# Nanobody recognition of a nuclease A inhibitor family protein

The target is a nuclease A inhibitor family protein from Xanthocytophaga, possibly a single domain of it.

Target sequence: MNTGENSENSLKQVLLQAAEDLYYPSESDEPFAYFEWDFNGTKPLNEIDVKRFAQQTRQTPVEIQSVDDFFKRVTEVKEWYHEEEIKLVDKFKILKEKIISNLSNVQVYKLGRKEIEAYIVGKTPTGKWAGLSTKLTET

Starting nanobody, numbered sequentially along the chain: QVQLVESGGGLVQAGGSLRLSCAASGFIRSTAPMAWYRQAPGKEREWVAAISGREGSTKYADSVKGRFTISRDNAKNTVYLQMNSLKPEDTAVYYCYVDNYADYWGQGTQVTVSA

This is the structural model for those sequences.
Amino acid sequence: MNTGENSENSLKQVLLQAAEDLYYPSESDEPFAYFEWDFNGTKPLNEIDVKRFAQQTRQTPVEIQSVDDFFKRVTEVKEWYHEEEIKLVDKFKILKEKIISNLSNVQVYKLGRKEIEAYIVGKTPTGKWAGLSTKLTET
Amino acid sequence: QVQLVESGGGLVQAGGSLRLSCAASGFIRSTAPMAWYRQAPGKEREWVAAISGREGSTKYADSVKGRFTISRDNAKNTVYLQMNSLKPEDTAVYYCYVDNYADYWGQGTQVTVSA
């Protein structure tokens, strides 16, 4: 019987399937990518660790955002939305649900200015830090 | 940076027509839905008309249905609002809106309908 490696492969597949054909919007549209960091999950994750794994300098600005706030706009429905807009909202709701149900202690780390790397990171069931990343343009 | 510029507003007599234009510049995803809103003095901004991003389906507020038509020219990144049979109650500042999962608003254009 396989162990934690199969759980991590299943996590990757669940998250990537939920993010399939989704692009997180900003002043650019960017897809999601899976990541996993080789970091002791029993220790708290801090901004310095995130920057190191993201291969950023210590001077890189960082903003921490809740997963609820990060997904708020993409999961809102306006009164005049047609079916195509509602279907996209539903896909983002499912993605958010899969993230929250498969990872614990989820936070979004936004690194940089103008060209931002966003890491939606949480603890896996096996105690590693993993999640989805995307890129934003905010000028 | 996304910028929206409305034009075509003005003063018109009741029963008349105006055509508003909104030119968009900067990055807007090709499937972004677009809308027109309006705000009369002392009132909250209200939705008027919308056009879906991909399929081009249209919706209208009840107060303008049958009189207003939203359309767009994707090649020019421009959305239009044809306003016919105008009433004094249509007097407002009209705003172009683009839903790129961030709220992008134009500066507004004044429409004044005299009795």

All structures and binding effects described here are calculated, not measured.

## Step 1: A50L

The CDR2 replacement A50L sharply decreases predicted affinity. Alanine lies against the target's W80, whereas the leucine variant has no reliable modelled pose. The larger side chain probably takes space that the indole ring needs.

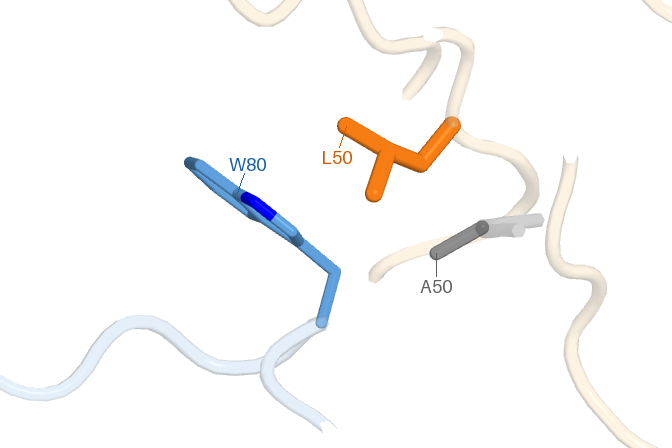
A50L beside target W80, with the old side chain gray, the new one orange and target residues blue. These views use one predicted model apiece and draw its polar contacts as dashes; the description keeps to bonds found in a majority of the models.

## Step 2: G53Q, D99A, Y101M

Together, G53Q, D99A and Y101M are strongly disfavored by the calculation. In the parent sequence, the G53 backbone hydrogen-bonds to target E85, D99 pairs with target R73 and hydrogen-bonds to Y81, and Y101 touches target P25, V74 and L88. No dependable pose emerges. Losing the D99 charge is a plausible cause, but it is not isolated.

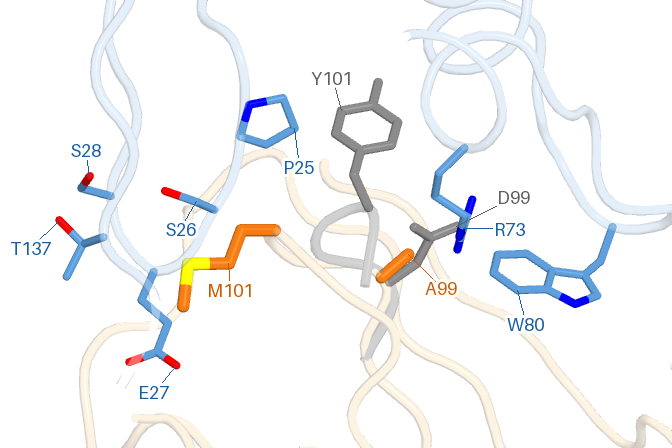
Y101M and D99A laid onto the earlier pose, near target P25, E27, R73 and W80.

## Step 3: Y97F

Y97F, in CDR3, leaves predicted affinity essentially unchanged. Removing the hydroxyl costs a hydrogen bond to target R73, but the ring still rests against target K78 and W80, suggesting that the ring matters more. Tyrosine stays.

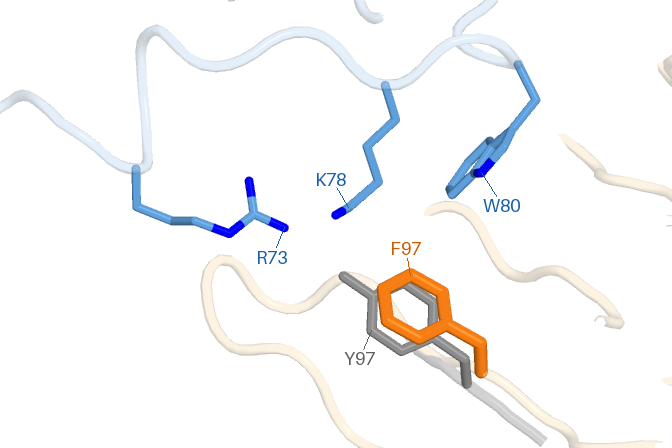
Y97F with target R73, K78 and W80.

## Step 4: S52I

The calculation is indifferent to S52I in CDR2. Serine hydrogen-bonds to target E84 and touches H82; isoleucine instead meets W80. The pose shifts, and binder Y101 gains contacts with target S26, E27 and R73 while others lapse. These changes appear to cancel, and serine is kept.

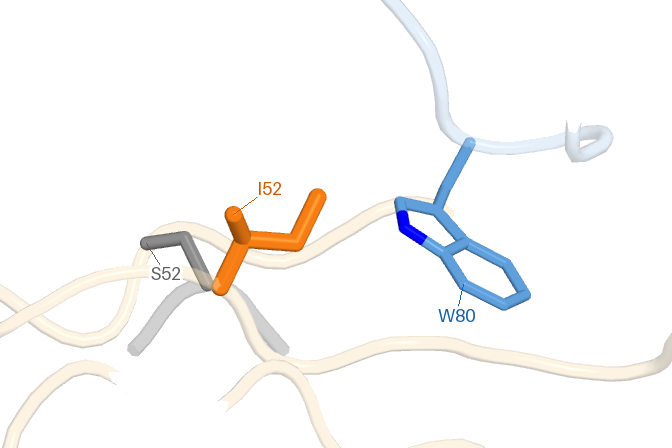
S52I near target W80, with the old binder laid onto the new pose.

## Step 5: D103H

With D103H in CDR3, predicted affinity holds about level. The salt bridge to target R73 disappears, and histidine only grazes K78. The bridge seems dispensable here, although a new hydrogen bond from binder Y101 to target E27 may compensate. The parent sequence stands.

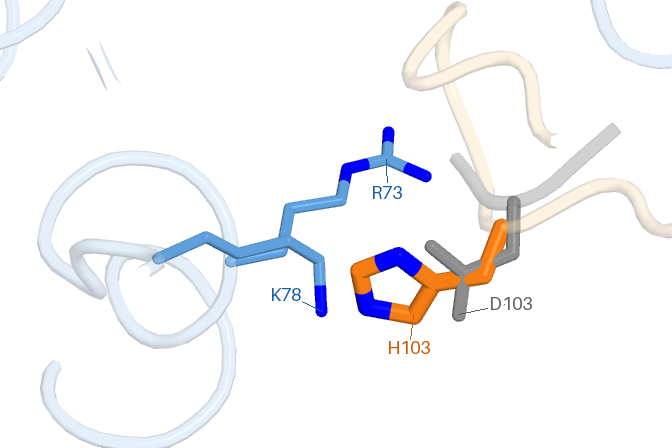
D103H with target R73 and K78.

## Step 6: R29F, P33W, E55Q

Combining R29F, P33W and E55Q gives a much poorer predicted binder, with no trustworthy pose. R29 had only brushed the target, P33 sat against target W80 and E85, and E55 bonded through its backbone to target E84 despite their like charges. Tryptophan may overfill the proline site, though any of the three could contribute.

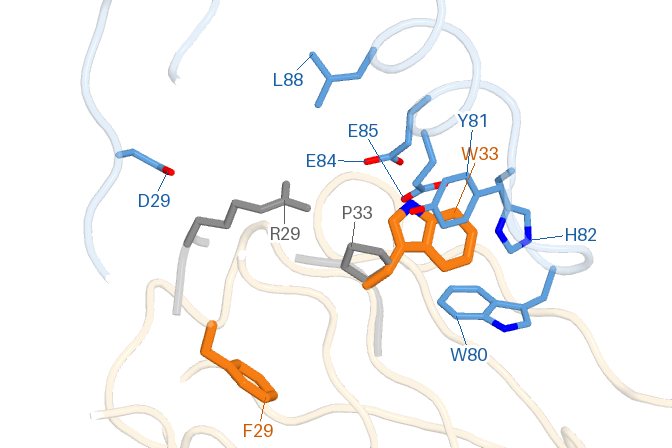
P33W and R29F laid onto the earlier pose, near target D29, W80, E85 and L88.

## Step 7: R29H, T58N, K59M

R29H, T58N and K59M together make little difference to predicted affinity. The first two give up only glancing contacts. In a shifted pose, methionine keeps lysine's contact with target W80 and H82 but loses its hydrogen bond to the Y81 backbone. A slender, flexible chain may be sufficient at 59. None is retained.

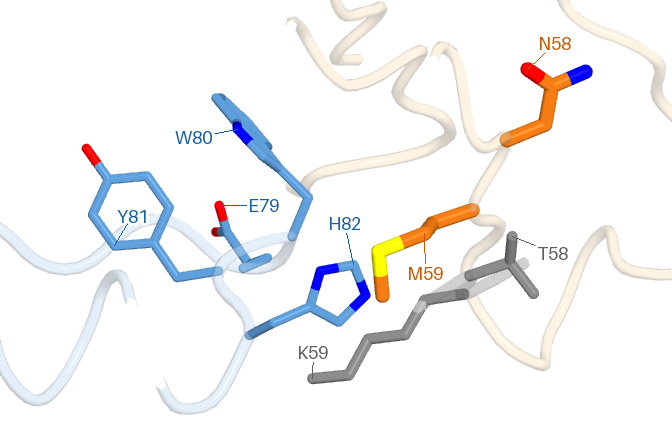
K59M and T58N with target E79, W80, Y81 and H82.

## Step 8: K59Y

Predicted affinity decreases steeply with K59Y. Lysine's contacts with target W80, Y81 and H82 give way to an uncertain pose. Since uncharged methionine was tolerated, the rigid, broad ring is a likelier problem than the missing charge.

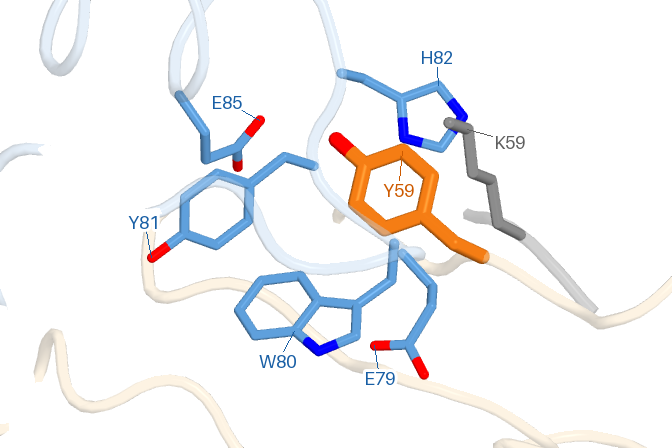
K59Y with target E79, W80, Y81, H82 and E85.

## Step 9: G53N, Y97F, D103V

The set G53N, Y97F and D103V is heavily disfavored by the calculation and yields no credible pose. Y97F and a different replacement at 103 were each tolerated, which casts suspicion on G53, whose backbone bonds to target E85. However, binder Y97 and D103 both engage target R73, and losing both interactions could also be costly.

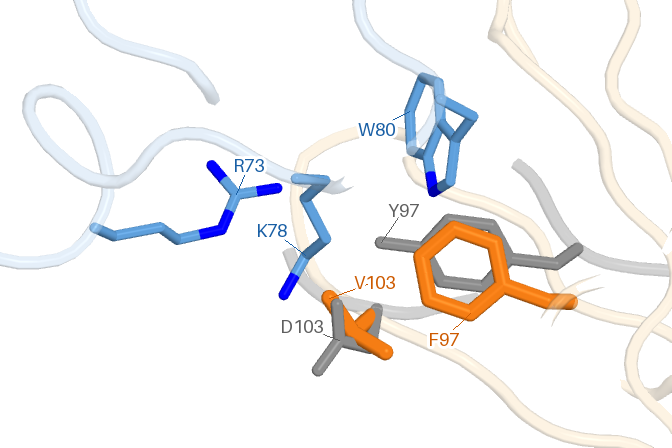
Y97F and D103V with target R73, K78 and W80.

## Step 10: R54Y

R54Y, in CDR2, increases predicted affinity. Arginine offered a backbone hydrogen bond to target E84, with no salt bridge; tyrosine lies against both E84 and E85. The broader contact may explain the gain, aided by a new hydrogen bond from binder Y97 to target K78. This variant becomes the parent sequence.

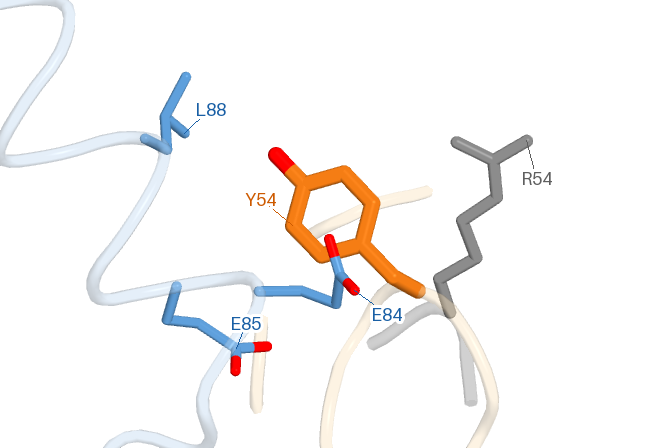
R54Y with target E84, E85 and L88.

## Step 11: F27Y

F27Y in CDR1 is neutral in the calculation. The ring stays against target E27, and the hydroxyl adds a hydrogen bond to target D29, perhaps worth little more than the bonds to water it displaces. Phenylalanine remains.

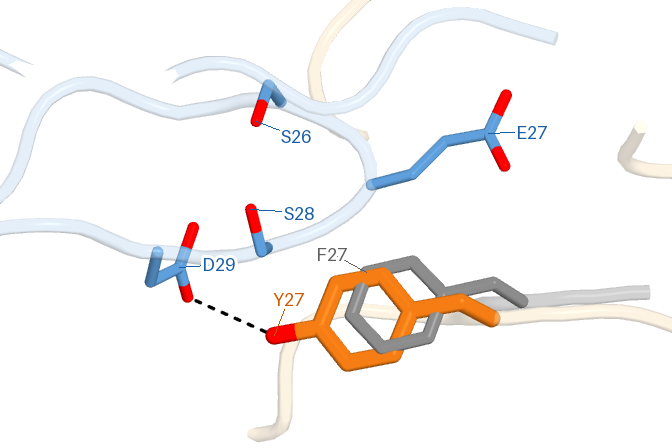
F27Y with target S26, E27, S28 and D29.

## Step 12: I28T

The CDR1 replacement I28T makes a poorer predicted binder. Isoleucine had no persistent target contact, while threonine forms a main-chain hydrogen bond with target E27. Meanwhile, binder F27 loses touch with E27, and binder R29 with target P25. The rearrangement may cost more than the bond returns, and the parent sequence is unchanged.

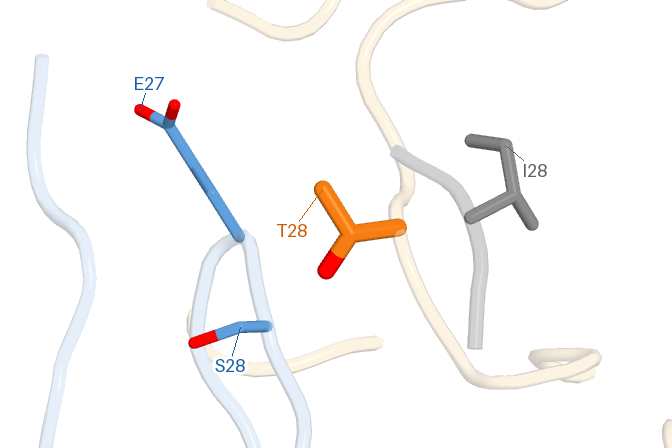
I28T near target E27 and S28, with the old binder laid onto the new pose.

## Step 13: I28T, Y54R, Y101V

Applied together, I28T, Y54R and Y101V increase predicted affinity, and all three enter the parent sequence. T28 again bonds to the target's E27 backbone, and R54 recovers its backbone bond to target E84. Y101 had lain along target P25, S26 and E27; valine nestles against Y24, P25, S26 and R73, with backbone hydrogen bonds to P25 and R73. The smaller residue may let CDR3 approach more closely, but its contribution is not isolated.

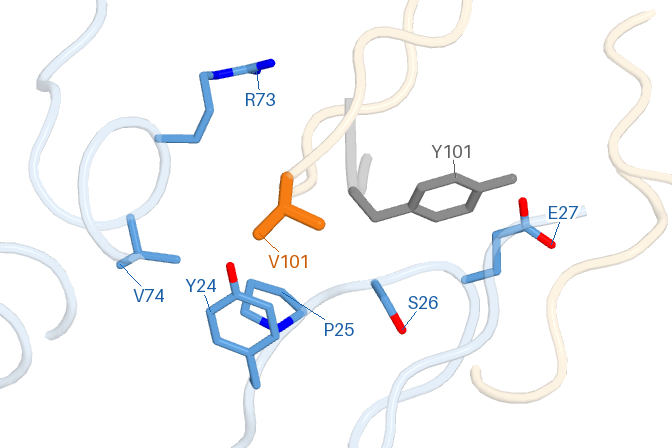
Y101V with target Y24, P25, S26, E27 and R73.

## Step 14: S52D, K59R, Y97F

Predicted affinity decreases with S52D, K59R and Y97F, which are not kept. Aspartate gives up serine's hydrogen bond to target E84 and sets a negative charge beside E84 and E85. R59 gains a salt bridge to E85, while F97 loses the bond to target R73. Repulsion is a likely cause, especially as binder G53 and R54 also lose their backbone bonds to these glutamates.

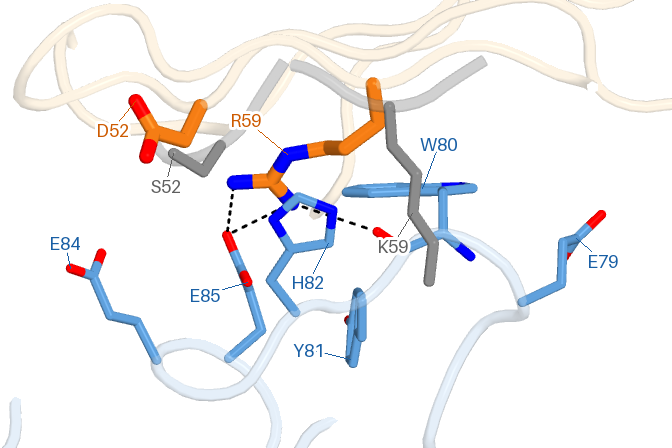
K59R and S52D with target W80, H82, E84 and E85.

## Step 15: D99Y

On its own, D99Y in CDR3 produces a far poorer predicted binder. Aspartate forms a salt bridge with target R73, hydrogen-bonds to Y81 and touches K78 and W80. Tyrosine merely leans on Y81. The site appears to need a compact, negatively charged group.

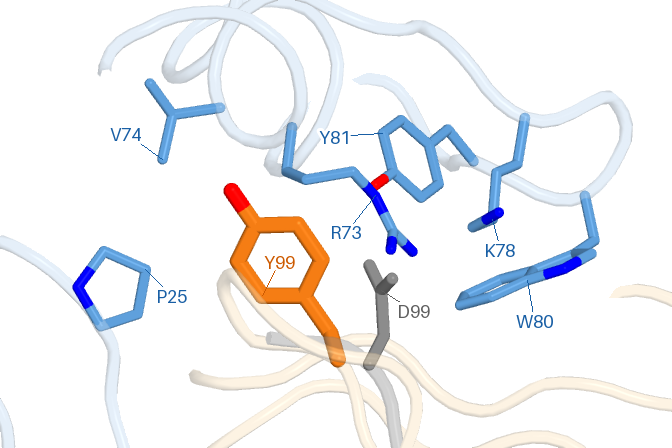
D99Y with target R73, K78, W80 and Y81.

## Step 16: P33I, D99Y, N100Y

The calculation strongly disfavors P33I, D99Y and N100Y in combination. I33 keeps proline's contact with target W80 but not E85, and residue 100 moves from target S26 to E27. Y99 now touches target R73, K78 and W80 and hydrogen-bonds to Y81, yet cannot form the salt bridge. As in step 15, that loss may dominate.

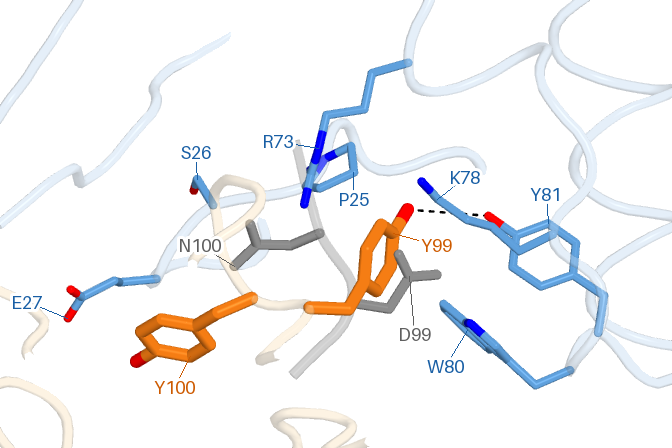
D99Y and N100Y with target E27, R73, K78, W80 and Y81.

## Step 17: A32S, N100I, V101Y

A32S, N100I and V101Y leave predicted affinity about where it was, and none is adopted. Residue 32 makes no lasting target contact. Positions 100 and 101 lose their backbone bonds to target R73 and P25, but I100 meets target P25 and S26, and Y101 reaches target E138 and hydrogen-bonds to E27. Valine is thus not the only workable choice at 101.

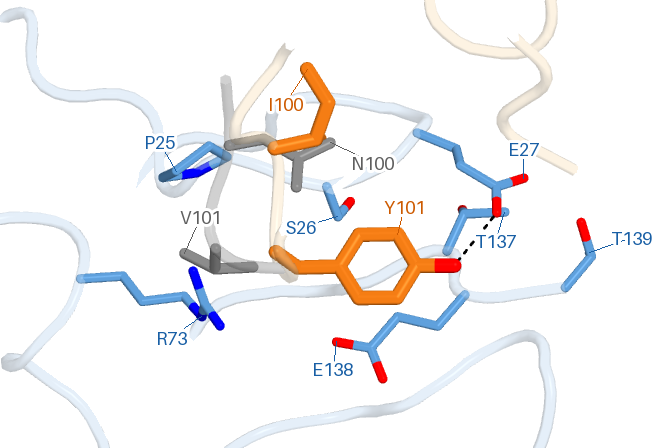
V101Y and N100I with target P25, S26, E27, R73 and E138.

## Step 18: N100G

N100G, in CDR3, is favored by the calculation and is carried forward. Glycine gives up asparagine's contact with target S26 but keeps the backbone hydrogen bond to R73, while binder R29 gains a bond to the S26 backbone. Removing the side chain may ease the loop's conformation or make room for R29.

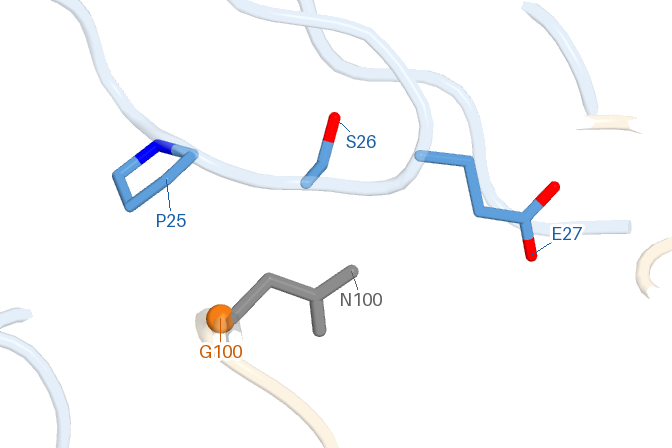
N100G with target P25, S26 and E27.

## The resulting design

The best design overall is that of step 18: QVQLVESGGGLVQAGGSLRLSCAASGFTRSTAPMAWYRQAPGKEREWVAAISGREGSTKYADSVKGRFTISRDNAKNTVYLQMNSLKPEDTAVYYCYVDGVADYWGQGTQVTVSA

It differs from the start by I28T, N100G and Y101V and is a much better predicted binder, with a confidently modelled interface.

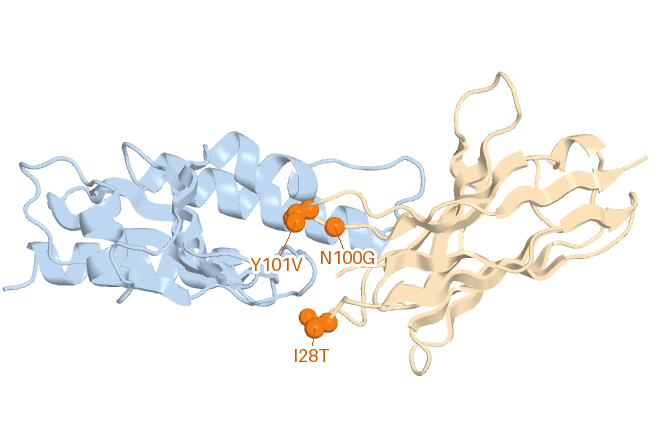
The final complex, with the target pale blue, the binder pale orange and side chains that differ from the start as orange spheres.

## What the target asks of a binder

The predictions favor a snug enclosure for target W80, formed by binder P33, A35, Y37, W47, A50, K59 and Y97. They favor a small residue at 50 and a flexible chain at 59, and accept either tyrosine or phenylalanine at 97. Aspartate at 99, paired with target R73 and bonded to Y81, appears far more important than aspartate at 103.

Along target Y24 to D29, the favored arrangement combines G100 and V101 with T28 and R29, relying substantially on backbone hydrogen bonds; T28 is disfavored when introduced alone. At target E84 and E85, the best model keeps S52 and G53, and either arginine or tyrosine can serve at 54.

The calculations argue against bulk at 50, an aromatic ring at 59 and loss of the acid at 99. On weaker evidence from combined replacements, they also discourage a negative charge at 52 and replacing P33 or G53.